# Nanobody mutations against a dioxygenase ferredoxin subunit

The target was the bifunctional 3-phenylpropionate/cinnamic acid dioxygenase ferredoxin subunit.

Target sequence: MLEVCALAELPAGERRTVAWEGTEIGVFNCDGEILAIEDVCTHDGASLGDGPLDTGACTVECPRHGALFDLRTGAALTLPAYIPVETFPVLVEDGQIKIEVE

Starting nanobody, numbered sequentially along the chain: QVQLVESGGGLVQAGGSLRLSCAASGFKSSSRAMAWFRRAPGKEREFVAAISGRNGYTYYTDSVKGRFTISRDHAKNTVSLQMNSLRPEDTAVYYCARGRGRSIGGFGEFYDYWGQGTRVTVSA

A model of the two together, with the target as the first chain:
Amino acid sequence: MLEVCALAELPAGERRTVAWEGTEIGVFNCDGEILAIEDVCTHDGASLGDGPLDTGACTVECPRHGALFDLRTGAALTLPAYIPVETFPVLVEDGQIKIEVE
Amino acid sequence: QVQLVESGGGLVQAGGSLRLSCAASGFKSSSRAMAWFRRAPGKEREFVAAISGRNGYTYYTDSVKGRFTISRDHAKNTVSLQMNSLRPEDTAVYYCARGRGRSIGGFGEFYDYWGQGTRVTVSA
Repeated sequence: MLEVCALAELPAGERRTVAWEGTEIGVFNCDGEILAIEDVCTHDGASLGDGPLDTGACTVECPRHGALFDLRTGAALTLPAYIPVETFPVLVEDGQIKIEVE
Repeated sequence: QVQLVESGGGLVQAGGSLRLSCAASGFKSSSRAMAWFRRAPGKEREFVAAISGRNGYTYYTDSVKGRFTISRDHAKNTVSLQMNSLRPEDTAVYYCARGRGRSIGGFGEFYDYWGQGTRVTVSA
């Protein structure tokens, strides 16, 4: 498990990026649900890091071309992306957010 | 130290089958995306198939859908490409590639390590 941060440090609507072995992972608080996906747009390789988060839909938008990704499944919801991003299982334990990286 | 080694190439008649294998060694994690690309004589390298690092998503270029199957063995750190119903236009050097991350991409820039290739020749 990779330690991300304390749950109190990631309020609803916020995000954080962590790195593991050269892979960047976006961790999002979607209205109380903590979700993690690889921080990459599968259309062009751009980071999703600053892209808009829609907490109602639980989606993140690629800032370069606007492709939407579902934070729960990794699914590409709109063109130009059509390949899902990988997801990471999240565990909140003793007030700490952790992700499974193996 | 870090290597991708392809095997399984050869000469086969049209309509035949081959199975390519790629052994990854020297890598700490087997959770990266893996892909096959190919370069036909006189052409640029093109994407063939990929498999994601953990979720097992697969993606194929249109010309091979239904004929080629990518699979992986995480314990052995290998990826395979089963090629059925081979055609002369499948003649190429096939390259194994490892992703910079877990997610698939259709461009070479998604991949940071490449094998030396294995030659596939499909005769009419």

All structures and binding outcomes here were predicted by computation, not measured.

## CDR3 and the surface around target Glu38

Trial 1 put leucine in place of Arg100 in the binder, which was likely a poorer binder than the running best, here the starting design. Both side chains only grazed target Gly22 and Thr23, so the contacts did not explain the loss. The arginine's positive charge may have suited this acidic target from a distance. Arg100 stayed.

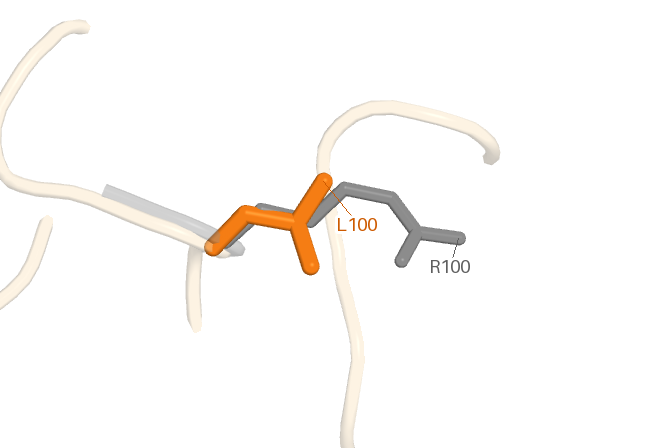
Leucine (orange) in place of binder Arg100 (gray), with no target residue (blue in the close-ups) near enough to be drawn. These views use one predicted model apiece and draw its polar contacts as dashes; the text goes by what most predictions agree on, which may be fewer bonds.

In trial 2, scoring of leucine in place of Arg102 placed its predicted binding above the running best. Leucine kept the backbone hydrogen bond to target Glu38 and still lay against target Glu86 and Phe88. It gave up the arginine's contacts with target Val101 but settled against target Trp20 and Glu38, while binder Arg54 reached target Glu100. A compact hydrophobic side chain probably suited the two aromatic rings better than a long, charged one. Leu102 was carried forward.

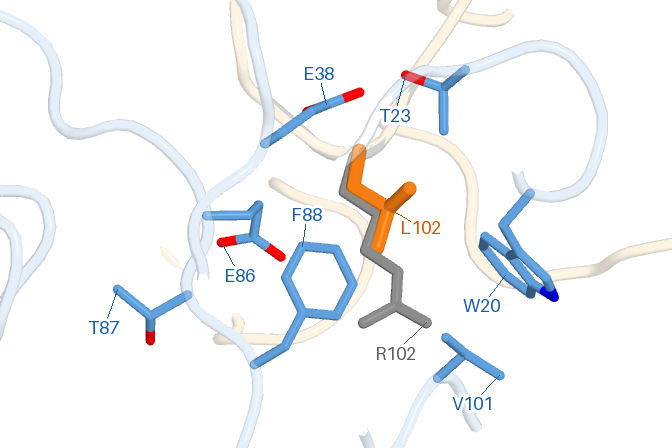
Leucine in place of binder Arg102, among target Trp20, Glu38, Glu86, Phe88 and Val101.

Given leucine in place of Gly101 in trial 3, the model expected essentially unaltered binding. Glycine had only brushed target Thr23 and Glu38, whereas leucine rested against target Glu38 and Val40. Binder Arg54 also gained a hydrogen bond to the backbone of target Glu100. The cost of covering a charged group with a nonpolar one may have offset the added contact. Gly101 stayed.

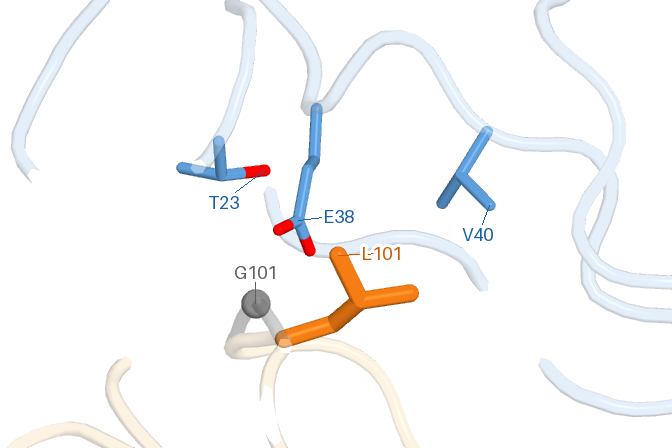
Leucine in place of binder Gly101, beside target Thr23, Glu38 and Val40.

As a variant of the running best, trial 4's design with methionine in place of Gly105 was predicted to be a stronger binder. Glycine had made no lasting contact, while methionine leaned on target Thr42. Its flexible, nonpolar chain plausibly covered surface that had gone unused. Met105 joined Leu102 in the running best.

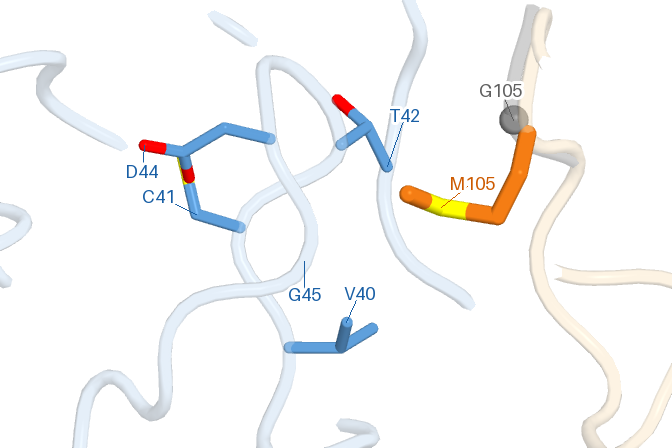
Methionine in place of binder Gly105, near target Val40, Thr42 and Gly45.

## The target's Ile83 to Thr87 stretch and neighboring loops

Trial 5 combined leucine in place of Gly53 with valine in place of Ile104, and was a predicted setback. Gly53, in CDR2, had skimmed target Glu86, and leucine found no steady partner. Valine still touched target Ile83. Binder Arg54 traded its backbone hydrogen bond to target Glu86 for a salt bridge, and binder Arg32 lost its salt bridge to target Glu21. Despite new hydrogen bonds to target Tyr82 and Thr87, the rearranged loops may have fitted less well. Neither mutation could be blamed alone, and both were dropped.

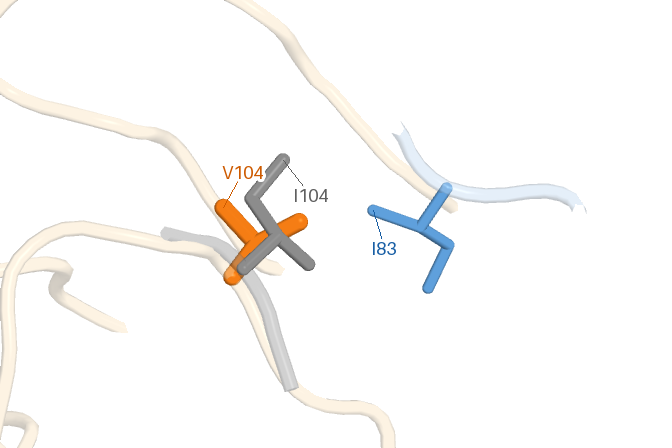
Valine in place of binder Ile104, next to target Ile83.

Trial 6 put tyrosine in place of Arg32, tyrosine in place of Ser52 and serine in place of Phe107, which together greatly hindered predicted binding. Tyr32 lost all of the arginine's hold on target Glu21. Tyr52 reached target Pro84 but lacked the serine's hydrogen bond to target Glu86, and Ser107 lost a faint contact with target His43. Binder Arg54 and Asn55 also shed hydrogen bonds, suggesting that a ring at position 52 crowded CDR2, though the three effects could not be separated. None was kept.

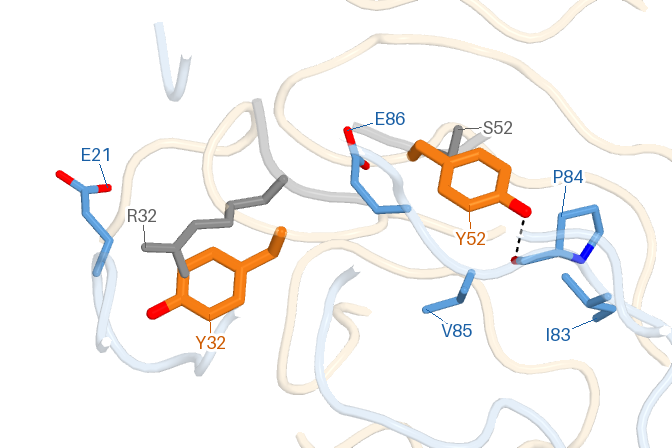
Tyrosines in place of binder Ser52 and Arg32, with target Glu21, Pro84 and Glu86.

With tyrosine in place of Met105, the design of trial 7 was predicted to be a far poorer binder than the running best. The ring lay against target Val40 and Gly45 instead of Thr42, and binder Arg54 lost a hydrogen bond to the backbone of target Glu102. Since methionine had beaten glycine, the site seemed to reward a pliable side chain but not a broad, rigid one. Met105 stayed.

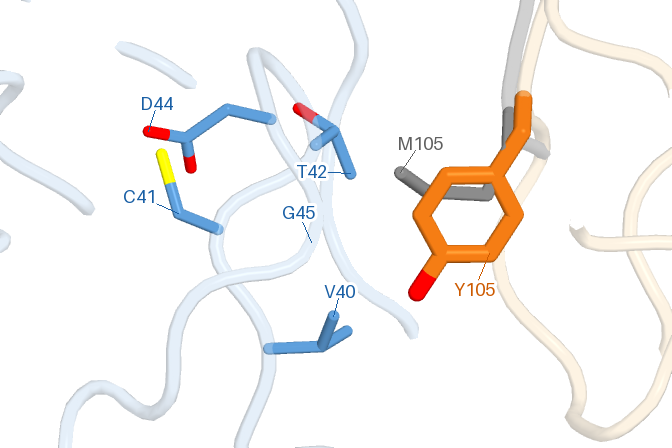
Tyrosine in place of binder Met105, near target Val40, Thr42 and Gly45.

In trial 8, scoring of glutamine in place of Asn55 put its predicted binding about level with the running best. The longer amide kept the contacts with target Glu86 and Thr87 and added a hydrogen bond to the latter's backbone. Holding a more flexible side chain still may have cost as much as that bond gained. Asn55 stayed.

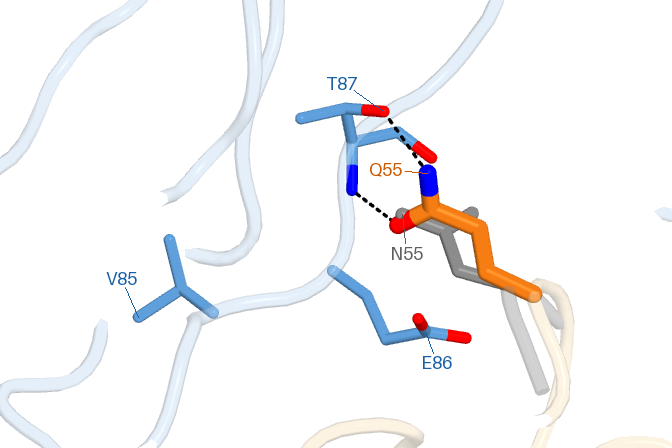
Glutamine in place of binder Asn55, beside target Val85, Glu86 and Thr87.

Given arginine in place of Ser103 in trial 9, the model expected sharply diminished binding. Serine had hydrogen-bonded to target Glu38 through both backbone and side chain, bonded to the backbone of target Glu86, and nestled against target Val85. The variant could not be placed reliably on the target, so its contacts were unknown. Arginine was probably too large for this snug polar site, despite the nearby acids. Ser103 stayed.

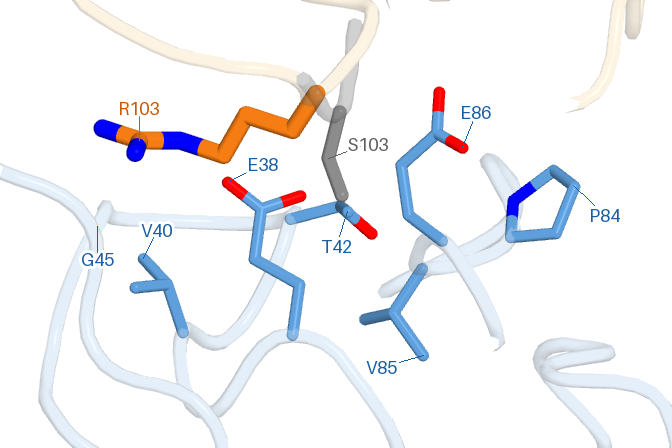
Arginine in place of binder Ser103, among target Glu38, Val85 and Glu86.

## CDR1 at target Trp20 and Glu21, and the middle of CDR3

Trial 10's variant, with lysine in place of Arg32 and valine in place of Ile104, was modelled as a stronger binder. Lysine still lay against target Glu21 and bonded to its backbone, although the salt bridge went. Valine stayed on target Ile83. Binder Lys28, Ser29 and Tyr57 gained contact with target Glu21, Trp20 and Ile83, respectively, while contacts from binder Tyr57 to target Thr73 and binder Phe110 to target Gly45 lapsed. A closer fit of CDR1 may have explained the gain, but neither mutation was tested alone. Both were carried forward.

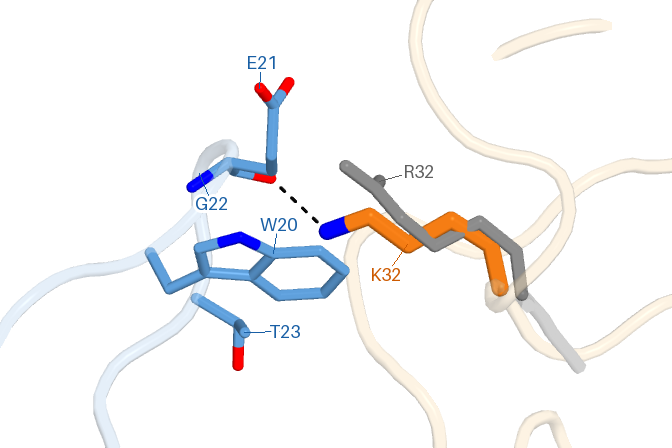
Lysine in place of binder Arg32, beside target Trp20, Glu21, Gly22 and Thr23.

Trial 11 brought threonine in place of Ser29, glutamate in place of Arg100 and phenylalanine in place of Ser103, and was likely a major setback. No dependable arrangement of the complex emerged. Before, binder Ser29 had touched target Trp20, binder Arg100 had hovered by target Glu21, and binder Ser103 had bridged target Glu38 and Glu86. Bulk at 103 and charge reversal at 100 were both plausible causes, in line with trials 9 and 1. All three were dropped.

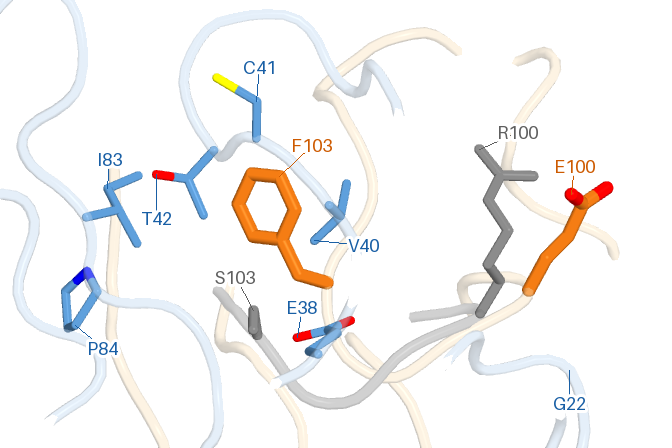
Phenylalanine in place of binder Ser103 and glutamate in place of binder Arg100, with target Gly22, Glu38, Val40 and Pro84.

In trial 12, threonine in place of Ser29, histidine in place of Ser103 and isoleucine in place of Val104 severely hindered computed binding. Again the binder's position was too uncertain to read contacts from. Isoleucine had already sat against target Ile83 in earlier running bests, so losing Ser103 was the likeliest cause, though a part for Thr29 could not be excluded. The running best was unchanged.

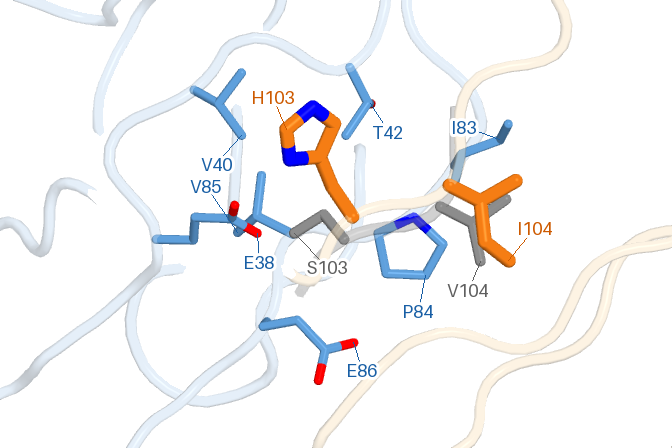
Histidine in place of binder Ser103 and isoleucine in place of binder Val104, with target Glu38, Ile83 and Glu86.

## The Tyr82 and Ile83 patch of the target, and the CDR1 edge

Trial 13 put lysine in place of Ser30, isoleucine in place of Val104 and leucine in place of Gly106, and was predicted to bind better than the running best. Neither Ser30 nor Gly106 had held the target steadily. Leu106 now covered target Tyr82 and Ile83, a natural hydrophobic match, and Ile104 remained on the latter. Lys30 bonded to target Glu102 through its backbone rather than its charged tip.

Binder Ser31 and Arg54 gained contact with target Glu102 and Pro89, respectively. Binder Tyr57 left target Ile83 and regained its bond to target Thr73, while binder Arg54 and Tyr59 each lost a hydrogen bond. Credit could not be divided, and all three mutations were carried forward.

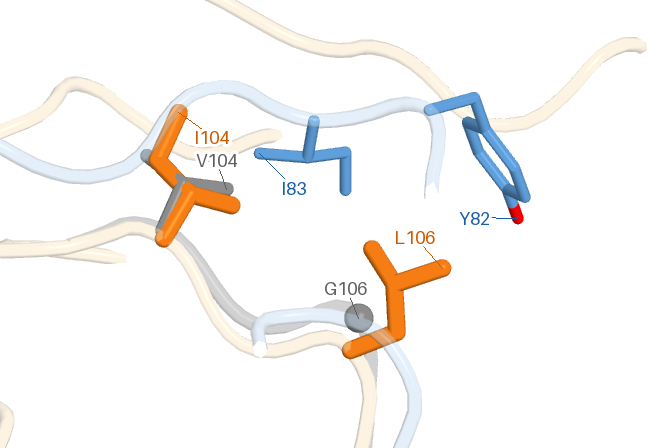
Isoleucine in place of binder Val104 and leucine in place of binder Gly106, with target Tyr82 and Ile83.

In trial 14, scoring of leucine in place of Ile104 left predicted binding roughly level with the running best. Both isomers sat against target Ile83, suggesting that the exact branching of this aliphatic side chain mattered little. Ile104 stayed.

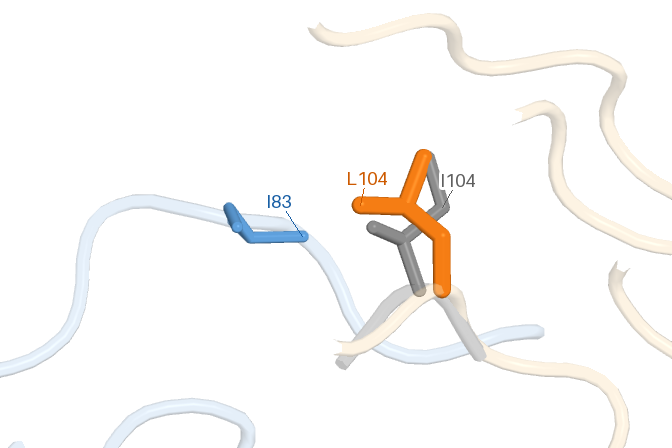
Leucine in place of binder Ile104, next to target Ile83.

Given arginine in place of Lys32 and glycine in place of Met105 in trial 15, the model expected diminished binding. Glycine gave up the methionine's contact with target Val40 and Thr42. Arginine kept only the bond to the backbone of target Glu21, and CDR1 lost contact with target Trp20 and hydrogen bonds to target Glu102. The result agreed with trials 4 and 10 without isolating either reversion. Neither was kept.

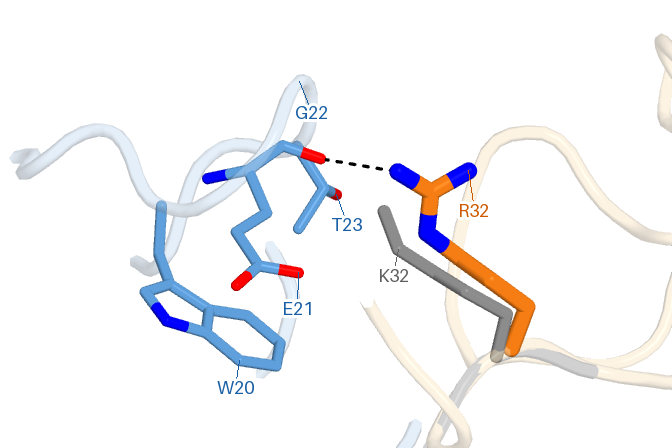
Arginine in place of binder Lys32, beside target Trp20, Glu21, Gly22 and Thr23.

Trial 16's variant, with tyrosine in place of Ser29, was predicted to be about an equally effective binder. Serine had touched target Trp20 and hydrogen-bonded to target Glu102. Tyrosine spread across both and target Glu21, but lost that bond, while binder Ser31 and Lys32 eased away from target Glu102 and Glu21. Gains and losses apparently cancelled, and Ser29 stayed.

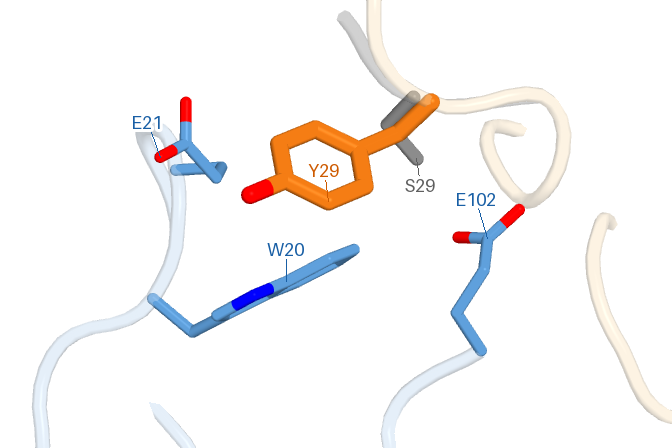
Tyrosine in place of binder Ser29, with target Trp20, Glu21 and Glu102.

## The whole interface

The best design came from trial 13 and was predicted to bind far better than the start, with a confidently modelled interface. It differed from the start by Lys30, Lys32, Leu102, Met105 and Leu106.

Final sequence: QVQLVESGGGLVQAGGSLRLSCAASGFKSKSKAMAWFRRAPGKEREFVAAISGRNGYTYYTDSVKGRFTISRDHAKNTVSLQMNSLRPEDTAVYYCARGRGLSIMLFGEFYDYWGQGTRVTVSA

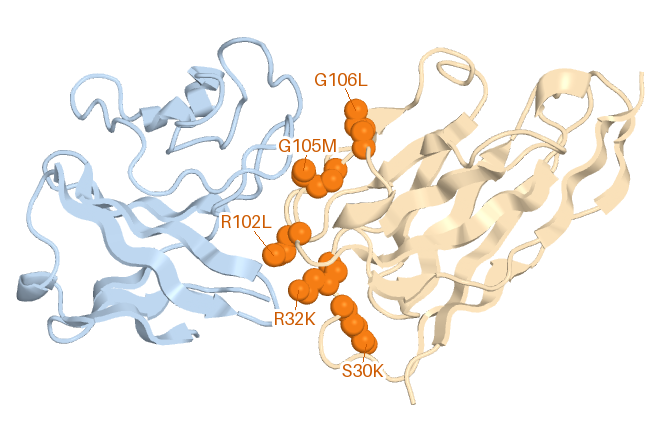
The final complex, with the target pale blue, the binder pale orange and the side chains that differ from the start as orange spheres.

The predictions favored a CDR3 with a small polar anchor among hydrophobic side chains. Binder Ser103 bridged target Glu38 and Glu86. Leucine at binder position 102, against target Trp20 and Phe88, and methionine at 105, against target Val40 and Thr42, each helped alone. An aliphatic residue at 104 suited target Ile83, and leucine at 106 belonged to a favorable combination.

They also favored keeping the polar CDR2 contacts of binder Ser52, Arg54 and an amide at 55 around target Glu86 and Thr87. CDR1 did best lying close to target Trp20, Glu21 and Glu102, although the lysines at 30 and 32 were only tested alongside other mutations.

The changes to avoid, by these predictions, were a large side chain at 103, tyrosine at 105 and replacement of Arg100. Combinations adding bulk at 52 or 53 also fared poorly, and extra contact at 29, 55 or 101 brought no clear gain.